# Mutating a Nanobody Against a MerR Family Regulator

The target was a MerR family transcriptional regulator from Lactobacillales, possibly a single domain of the protein. Its binding site combined an N-terminal stretch with several helices, presenting many hydrophobic side chains alongside lysine and arginine.

Target sequence: MIIDIALLKKMSVSIGEAANITGVPIRKLRYWEDKHIIQSVDEGLNKTRKFDYYEIKKIILIKELLDEGYTLEKAAEKVAIRIKNLQEAFDKMEQSQKEEPSSD

Starting nanobody: QVKLQESGGGLVQPGGSLRLSCASSVPIFKDTILGWYRQAPGKQRELVAGINEYGITVYADSVKGRFTISRDDAKNTVFLQMNSLTTEDTAVYYCNAIFLTDYGATAYWGQGTQVTVSS

The predicted pose of the binder on its target:
């Protein structure tokens, strides 16, 4: 009866998979993590780092802005705003669903 | 107005296969999260499979290894390949699309296609 937004948001991947998907080398992804531009979602010590849907989208958008000539700092700032807006949109979509269409 | 049209449903024997398709009326799948849901009689609609704009997939545990979601953005179509079907897979299958913009997200549903798995 409800769109399962939470399950779709759990489309998380390892740092190696993130590099393959985004085209950003692992070394750059680690650098962006060290600068707190992106964050892994798994909290376990020395376990596989996981990047969720929002982090993958953040990486891709930052790469696009860098390709357009923005600095990393400016790109990260712009993308953080866009990701916040997207998170709010998904939250509103989940909250606005009262009932799925009837089977009739 | 975006319209989604499912096709490929029907009657099939246990162990059989079906391929569902869902076509969009407009070319807007580039920034979309796509999904297949199903609803059996007397049950709630449940997510079967999802695929995001980056090709990352999720599956319900009950269908892992048997079902494969895929997308062809050039054809504005999402597919569900269903193999090794059982009677528990009998349901109306619905296509779902979530369209993303810089400032929002909008969801659309198809009308559904019946899948019946019976001897």
């Amino acid at each position: 009866m409800i769109i399962d937004i939470a399950l779709l948001k759990k489309m998380s991947v390892s740092i190696g998979e993130a590099a393959n998907i985004t085209g950003v080398p692992i070394r750059k992804l680690r650098y962006w993590e060290d600068k707190h531009i992106i964050q892994s979602v798994d909290e376990g010590l020395n376990k596989t780092r996981k990047f969720d849907y929002y982090e993958i989208k953040k990486i891709i958008l930052i790469k696009e802005l860098l390709d357009e000539g923005y600095t990393l700092e400016k790109a990260a700032e712009k993308v953080a705003i866009r990701i916040k807006n997207l998170q709010e949109a998904f939250d509103k979509m989940e909250q606005s669903q009262k009932e799925e269409p009837s089977s009739d | 107005q975006v319209k989604l049209q499912e096709s490929g449903g029907g009657l099939v024997q246990p162990g059989g296969s079906l391929r569902l398709s869902c076509a969009s009326s407009v070319p807007i799948f580039k920034d979309t999260i796509l999904g297949w849901y199903r609803q059996a009689p007397g049950k709630q609609r449940e997510l079967v499979a999802g695929i995001n704009e980056y090709g990352i997939t999720v599956y319900a545990d009950s269908v892992k290894g048997r079902f494969t979601i895929s997308r062809d953005d050039a054809k504005n179509t999402v597919f569900l390949q269903m193999n090794s079907l059982t009677t528990e897979d009998t349901a109306v299958y619905y296509c779902n699309a979530i369209f993303l913009t810089d400032y929002g997200a909008t969801a659309y549903w198809g009308q559904g296609t019946q899948v019946t798995v019976s001897s």

All structures and binding outcomes described here were predicted by computer, and none was measured in an assay. Numbering runs sequentially along each chain rather than by an antibody scheme, and residues belong to the binder unless marked as the target's.

In the starting model, the CDR2 loop lay against target M11, V13, I21, Y53, I56, K57 and I60. CDR1 also touched target Y53, CDR3 reached target R82 and F90, and the framework met the target's N-terminus. Each variant was made from, and compared with, the best design so far, called the parent sequence. Mutations were carried forward only where stated.

## 1. Positions 102 and 104

The first variant changed D to P at position 102 and G to K at position 104, both in CDR3. D102 had formed a salt bridge with target R82, while G104 grazed target A89. With these mutations, the complex was predicted to be more stable, and the variant became the parent sequence.

P102 packed against target R82, K104 remained peripheral, and L100 gained contact with target Y53 and L86. Proline may have stiffened the loop in a useful shape, although neither mutation was tested alone.

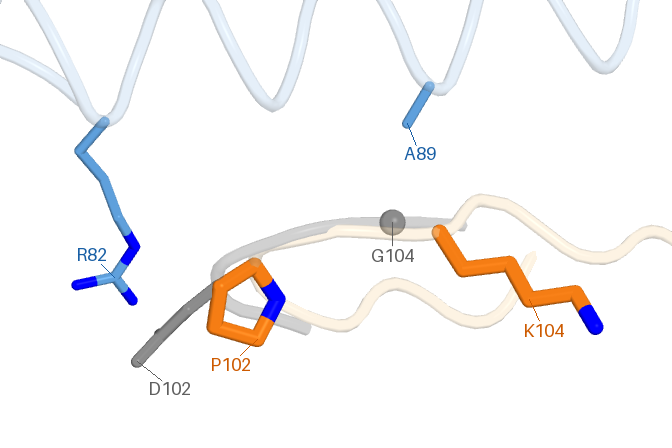
D to P at 102 and G to K at 104 near target R82 and A89, with old side chains gray, new ones orange and target residues blue. Throughout, dashed lines are the polar contacts of just the one model drawn; a bond that most other predictions lack is treated as absent in the text.

## 2. Positions 33, 58 and 102

This variant changed I to L at position 33, V to T at position 58 and P to F at position 102. I33, in CDR1, had touched target M11, Y53 and F90; V58, in CDR2, target K10 and M11; and P102, target R82. Predicted affinity decreased relative to the parent sequence. L33 lost target M11, while the other positions kept their partners. Altered packing or a looser CDR3 could have been responsible.

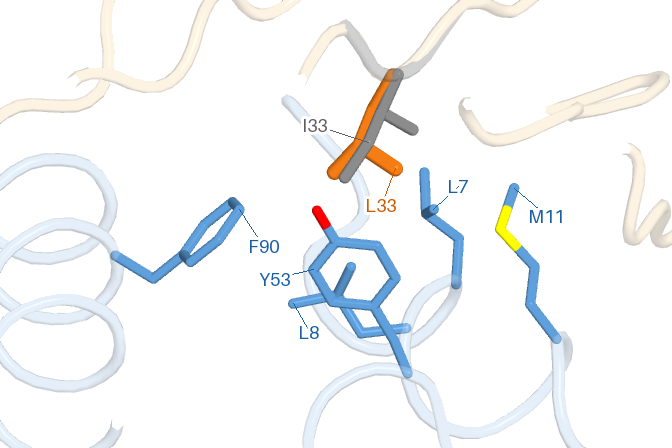
I to L at 33 near target M11, Y53 and F90.

## 3. Positions 53 and 105

The mutations were E to G at position 53 and A to D at position 105. E53, in CDR2, had packed against and hydrogen-bonded to target Y53, and formed a salt bridge with target K57. A105, in CDR3, had rested on target A89, F90 and M93. Modelled affinity worsened sharply. No reliable binding pose emerged, but removing a charge pair while pushing a carboxylate into a hydrophobic patch was plausibly costly.

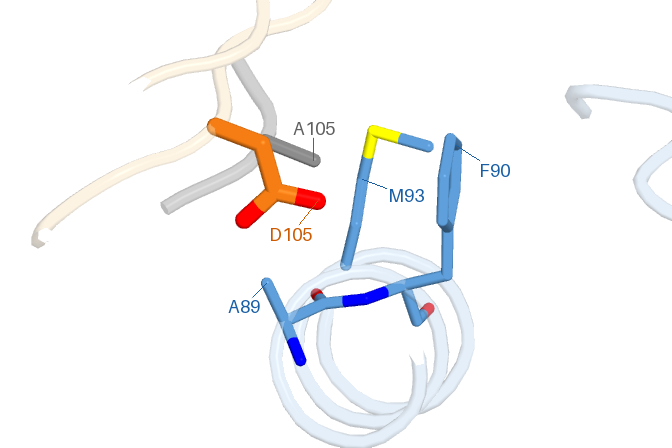
A to D at 105, laid onto the parent's pose, near target A89, F90 and M93.

## 4. Positions 53 and 98

Next came E to W at position 53, replacing the partner of target Y53 and K57, and I to E at position 98, where CDR3 had contacted target F90 and M93. The resulting complex was predicted to be far less stable. The binder could not be placed with confidence. Tryptophan cannot form a salt bridge, and glutamate probably suited the nonpolar patch poorly.

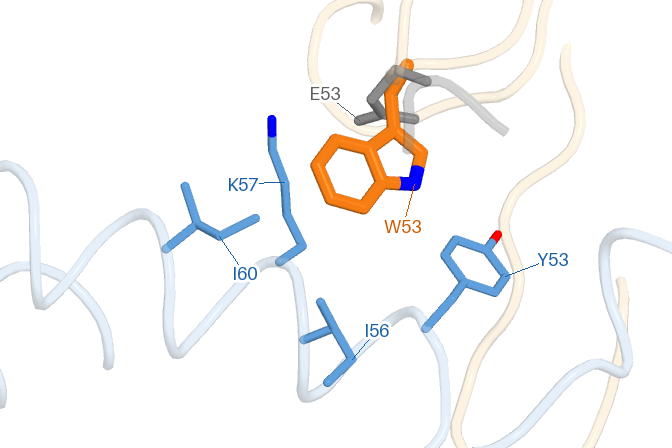
E to W at 53 near target Y53 and K57.

## 5. Positions 52, 58 and 98

This variant combined N to M at position 52, V to D at position 58 and I to A at position 98. N52 had touched target M11 and Y53; V58, target K10 and M11; and I98, target F90 and M93. Against the parent sequence, computed affinity fell steeply. The pose was too uncertain to assign contacts, though lost hydrophobic packing at 58 and 98 may have contributed.

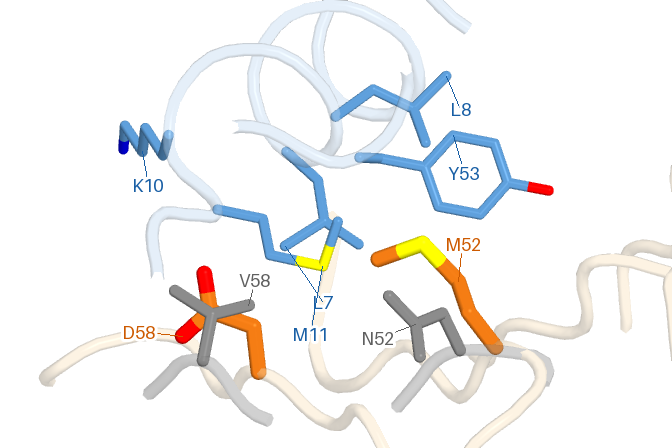
N to M at 52 and V to D at 58 near target K10, M11 and Y53.

## 6. Positions 54 and 96

The mutations were Y to R at position 54 and N to S at position 96. Y54, in CDR2, had nestled among target I21, Y53, I56 and I60 and hydrogen-bonded to target K57. N96, in CDR3, had brushed target I3. Predicted affinity worsened greatly. R54 retained only target I60, and S96 stayed marginal. Arginine probably fitted badly in a hydrophobic pocket bordered by lysine, although serine may have shared the blame.

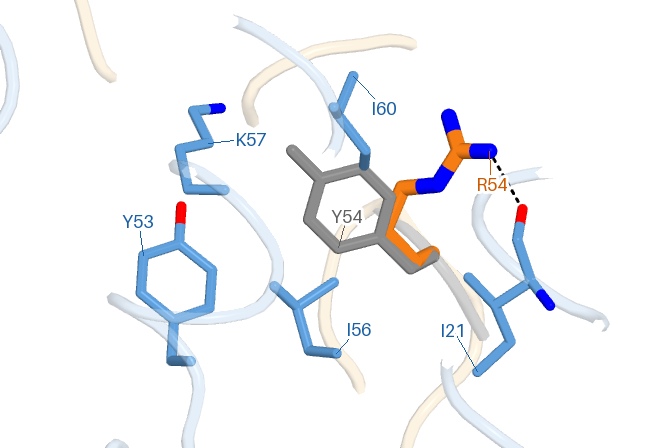
Y to R at 54 near target I21, Y53, I56, K57 and I60.

## 7. Positions 53 and 54

Changing E to D at position 53 and Y to D at position 54 altered neighbors that had both engaged target Y53 and K57. With this pair, the complex was expected to be much less stable. Both aspartates formed salt bridges with target K57, but the packing at both positions vanished. Charge pairing apparently could not replace the burial of nonpolar surface.

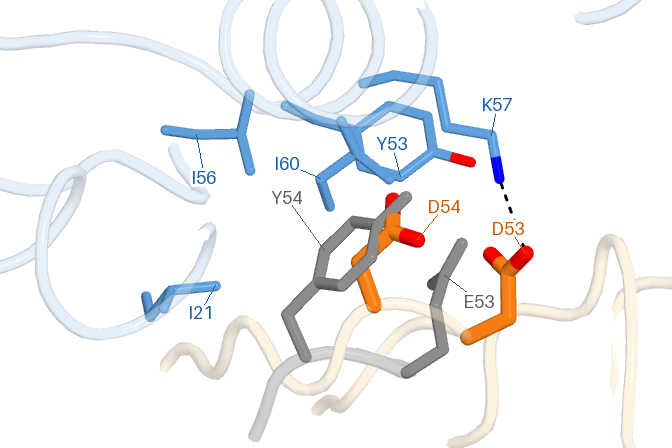
E to D at 53 and Y to D at 54 near target Y53, K57 and I60.

## 8. Positions 31 and 51

This variant changed D to E at position 31 in CDR1 and I to W at position 51 in CDR2. D31 had formed a salt bridge with target K57, and I51 had scarcely reached target M11. Predicted affinity dropped far below that of the parent sequence. The bridge survived and W51 stayed marginal, but I33 lost target M11 and F90, and L100 lost target Y53. The bulky tryptophan may have disturbed the loops indirectly.

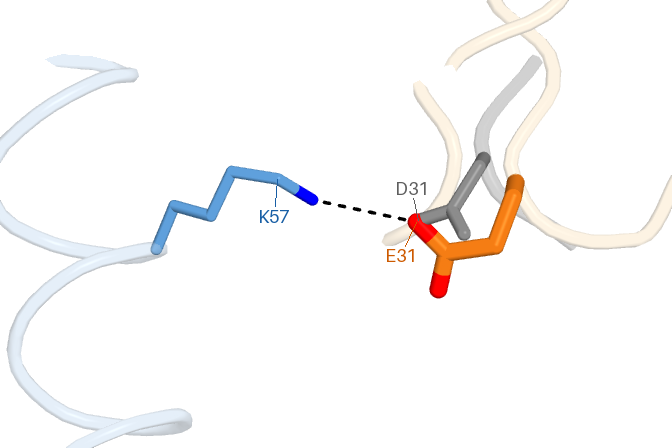
D to E at 31 beside target K57.

## 9. Positions 56 and 104

The mutations were I to Q at position 56, where CDR2 had covered target M11, V13 and I21, and K to M at position 104, which had skimmed target A89. Computed affinity worsened. Q56 gained a hydrogen bond to the backbone of target M11 but lost target I21, while M104 remained peripheral. The polar bond seemingly did not repay the lost packing.

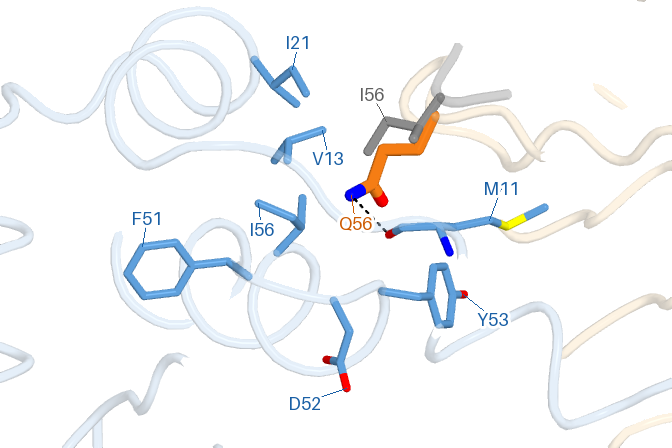
I to Q at 56 near target M11, V13 and I21.

## 10. Positions 98, 100 and 105

CDR3 received I to L at position 98, L to D at position 100 and A to G at position 105. All the old residues had touched target F90, with L100 also meeting target Y53 and L86. The mutated complex was predicted to be less stable. L98 kept its partners, and D100 formed salt bridges with target K57 and R82. However, D100 lost target Y53 and F90, and G105 made little contact, again suggesting that packing outweighed added charge pairs.

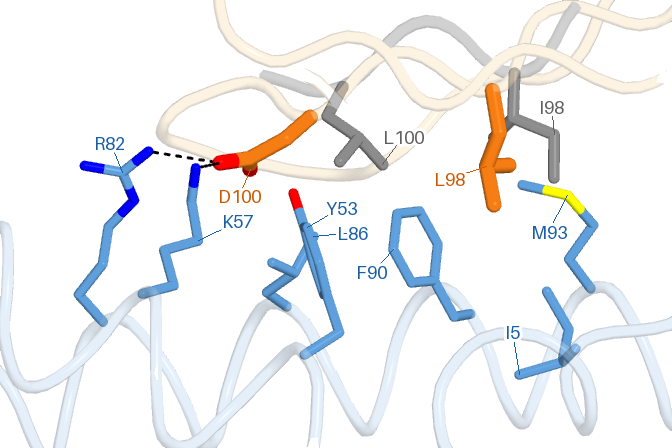
L to D at 100 and I to L at 98 near target K57, R82, F90 and M93.

## 11. Positions 53, 54 and 56

CDR2 received E to V at position 53, Y to M at position 54 and I to L at position 56. The old residues had spanned the surface from target M11 and V13 to target K57 and I60. Relative to the parent sequence, modelled affinity decreased greatly. No dependable pose was found. All the replacements were nonpolar, so hydrophobicity alone seemed insufficient without suitable shape or polar partners.

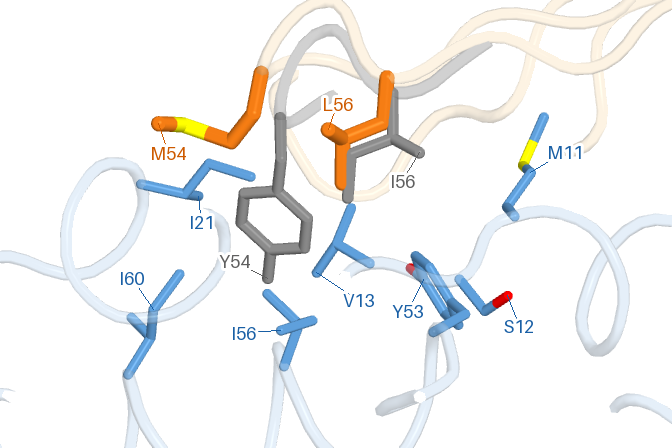
Y to M at 54 and I to L at 56, laid onto the parent's pose, near target M11, I21 and Y53.

## 12. Positions 58 and 104

The mutations were V to W at position 58, which had contacted target K10 and M11, and K to W at position 104, at the fringe of target A89. Predicted affinity was roughly maintained, and the parent sequence was kept. W58 traded target M11 for target L7, while W104 hardly engaged. Both positions appeared to have room for bulk.

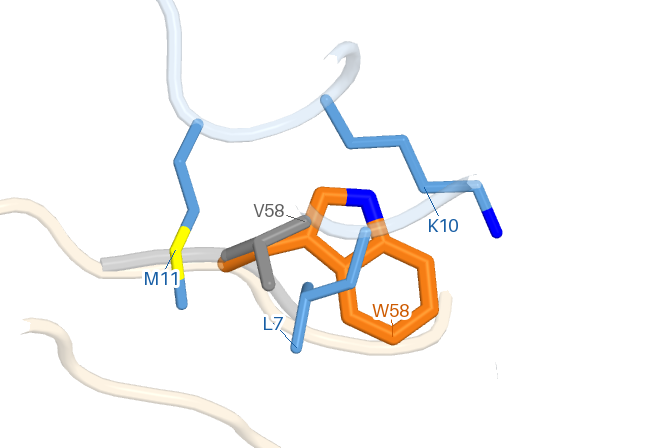
V to W at 58 near target L7, K10 and M11.

## 13. Positions 31 and 105

This variant changed D to W at position 31, a partner of target K57, and A to I at position 105, which had sat on target A89, F90 and M93. With these mutations, the modelled complex was far less stable. W31 made no lasting contact, I105 lost target F90, and I33 lost target M11, Y53 and F90. The larger side chains may have shifted the binder out of its close fit.

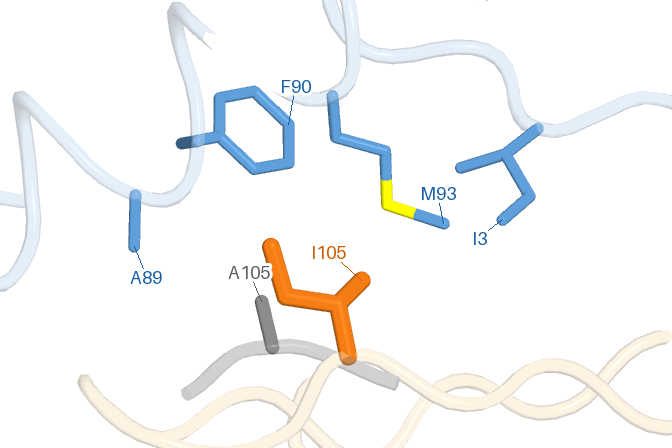
A to I at 105 near target A89, F90 and M93.

## 14. Positions 32, 54 and 107

Next came T to Y at position 32, Y to F at position 54 and A to S at position 107. T32, in CDR1, had lacked a steady partner, Y54 had filled its pocket and hydrogen-bonded to target K57, and A107, in CDR3, had touched target I3. Predicted affinity increased over the parent sequence, and all three mutations were carried forward.

F54 packed against target Y53, I56, K57 and I60, so the tyrosine hydroxyl appeared dispensable. Y32 made no persistent contact, S107 touched only lightly, and D31 lost its salt bridge. A wholly nonpolar ring may have suited the pocket, but the gain could not be assigned to one mutation.

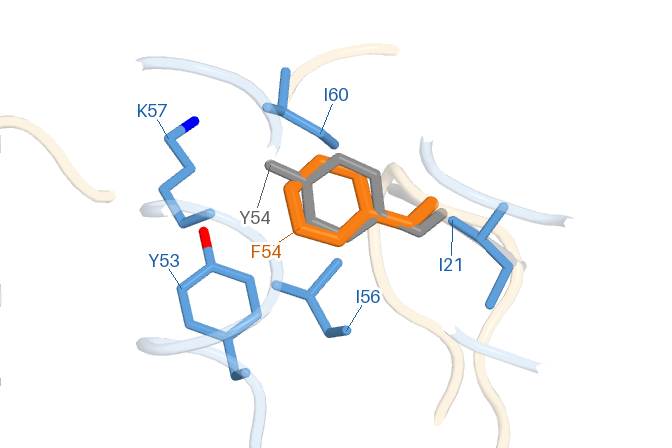
Y to F at 54 near target Y53, I56, K57 and I60.

## 15. Positions 54 and 102

The mutations were F to I at position 54, in that same pocket, and P to V at position 102, which had lain against target R82 and L86. Computed affinity worsened greatly. I54 reached the same residues as the ring, whereas V102 only brushed its partners, and framework packing on target I3 and D4 was lost. The flat aromatic face, the rigid proline or both probably mattered.

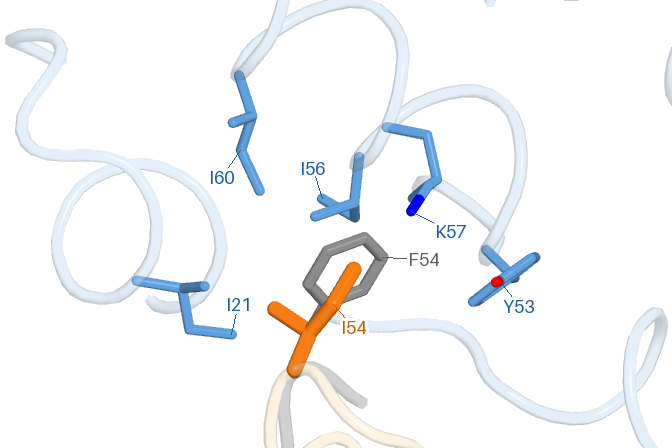
F to I at 54 near target Y53, I56, K57 and I60.

## 16. Positions 51 and 52

This variant changed I to L at position 51, which had grazed target M11, and N to Q at position 52, which had packed against target M11 and Y53. The complex was then predicted to be less stable. Both positions kept their contacts, but F54 lost target Y53. Even conservative mutations may have nudged CDR2 out of place.

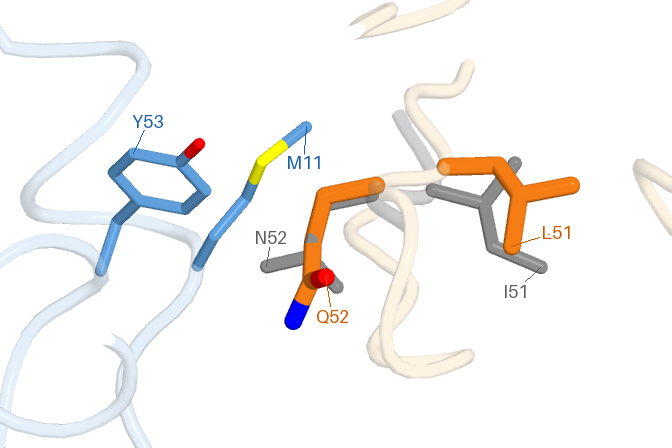
N to Q at 52 and I to L at 51 near target M11 and Y53.

## 17. Positions 100, 102 and 104

CDR3 received L to K at position 100, P to L at position 102 and K to V at position 104. L100 had contacted target Y53, L86 and F90; P102, target R82 and L86; and K104, faintly, target A89. Expected affinity decreased from that of the parent sequence. K100 lost target L86 and lay near target K57, while V104 stayed peripheral. Repulsion between the lysines may have outweighed a new backbone hydrogen bond between L102 and target L86.

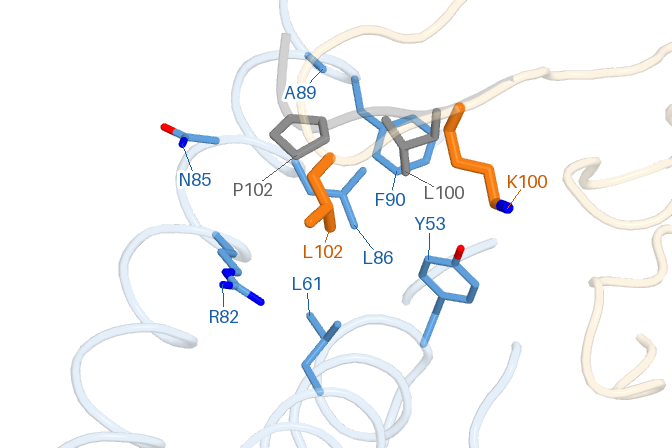
L to K at 100 and P to L at 102 near target Y53, R82, L86 and F90.

## 18. Positions 50 and 96

The mutations were G to L at position 50 in CDR2 and N to T at position 96. The old residues had lightly touched target M11 and I3, respectively. Modelled affinity worsened sharply. L50 packed against target L7 and M11, but I33 lost target L8 and M11, perhaps through crowding. T96 had no steady partner, and framework Y37 lost its hydrogen bond to the backbone of target D4.

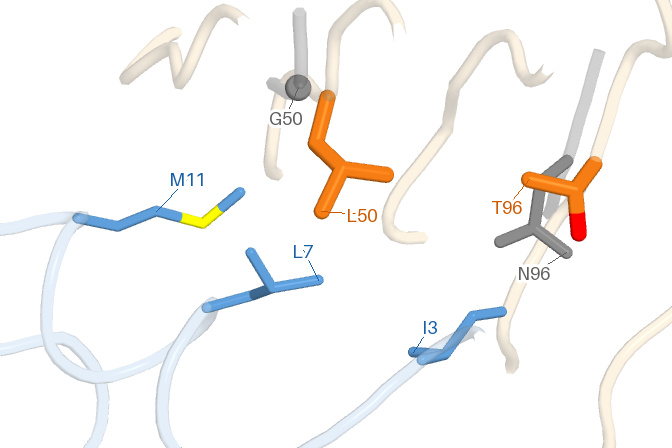
G to L at 50 and N to T at 96 near target I3, L7 and M11.

## 19. Positions 56 and 96

This variant changed I to L at position 56, which had covered target M11, V13, I21 and I56, and N to S at position 96, beside target I3. With both mutations, the complex was predicted to be far less stable. L56 kept only target V13 and I21, and S96 remained marginal. Y37 lost its hydrogen bond to target D4, as in every variant that replaced N96, suggesting that the asparagine supported this framework contact.

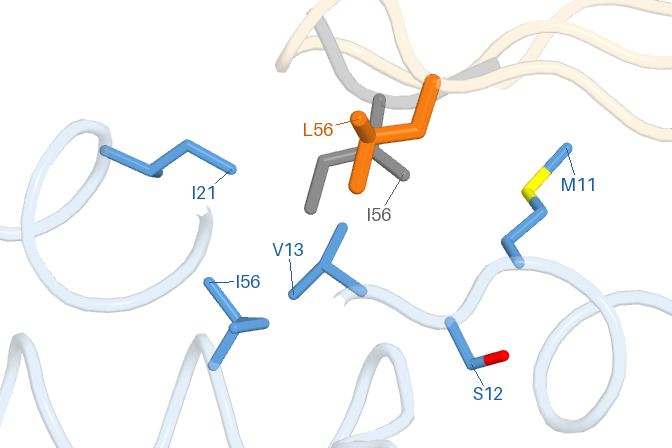
I to L at 56 near target M11, V13, I21 and I56.

## The resulting design

Variant 14 was the best overall, with predicted binding far better than that of the starting nanobody. It carried P102 and K104 from variant 1, together with Y32, F54 and S107.

Final sequence: QVKLQESGGGLVQPGGSLRLSCASSVPIFKDYILGWYRQAPGKQRELVAGINEFGITVYADSVKGRFTISRDDAKNTVFLQMNSLTTEDTAVYYCNAIFLTPYKATSYWGQGTQVTVSS

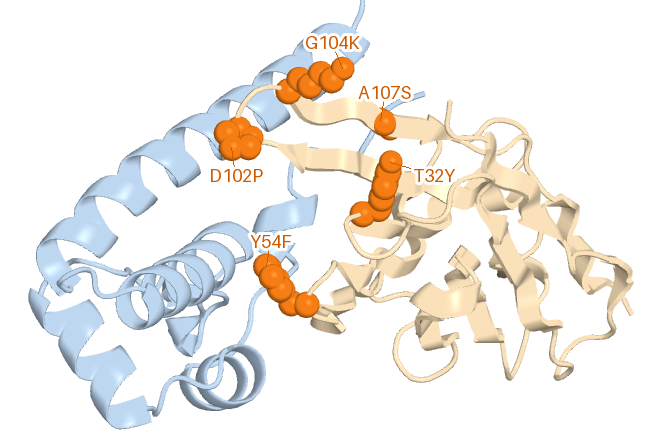
The whole final complex, with the target pale blue, the binder pale orange and side chains that differ from the start as orange spheres.

## What this target wants from a binder

The predictions favored closely fitted hydrophobic packing, although preferences at single positions remain inferences because mutations always came in groups. In CDR2, they favored an aromatic ring at 54 in the pocket beside target I60, isoleucine at 56, asparagine at 52 and glutamate at 53, paired with target Y53 and K57. In CDR3, they favored nonpolar I98 and L100, rigid P102 and small A105 along the helical surface from target R82 to M93. I33 and framework Y37, R45, L47, Y94 and W109 completed the interface, largely against the target's N-terminal region.

Positions 58 and 104 appeared to tolerate bulk, whereas G50, I51 and N96 seemed best left alone despite their slight contacts. Above all, the predictions disfavored trading packing residues at 54, 56, 98, 100 or 105 for charged or polar ones, even when the exchange offered a new salt bridge or hydrogen bond.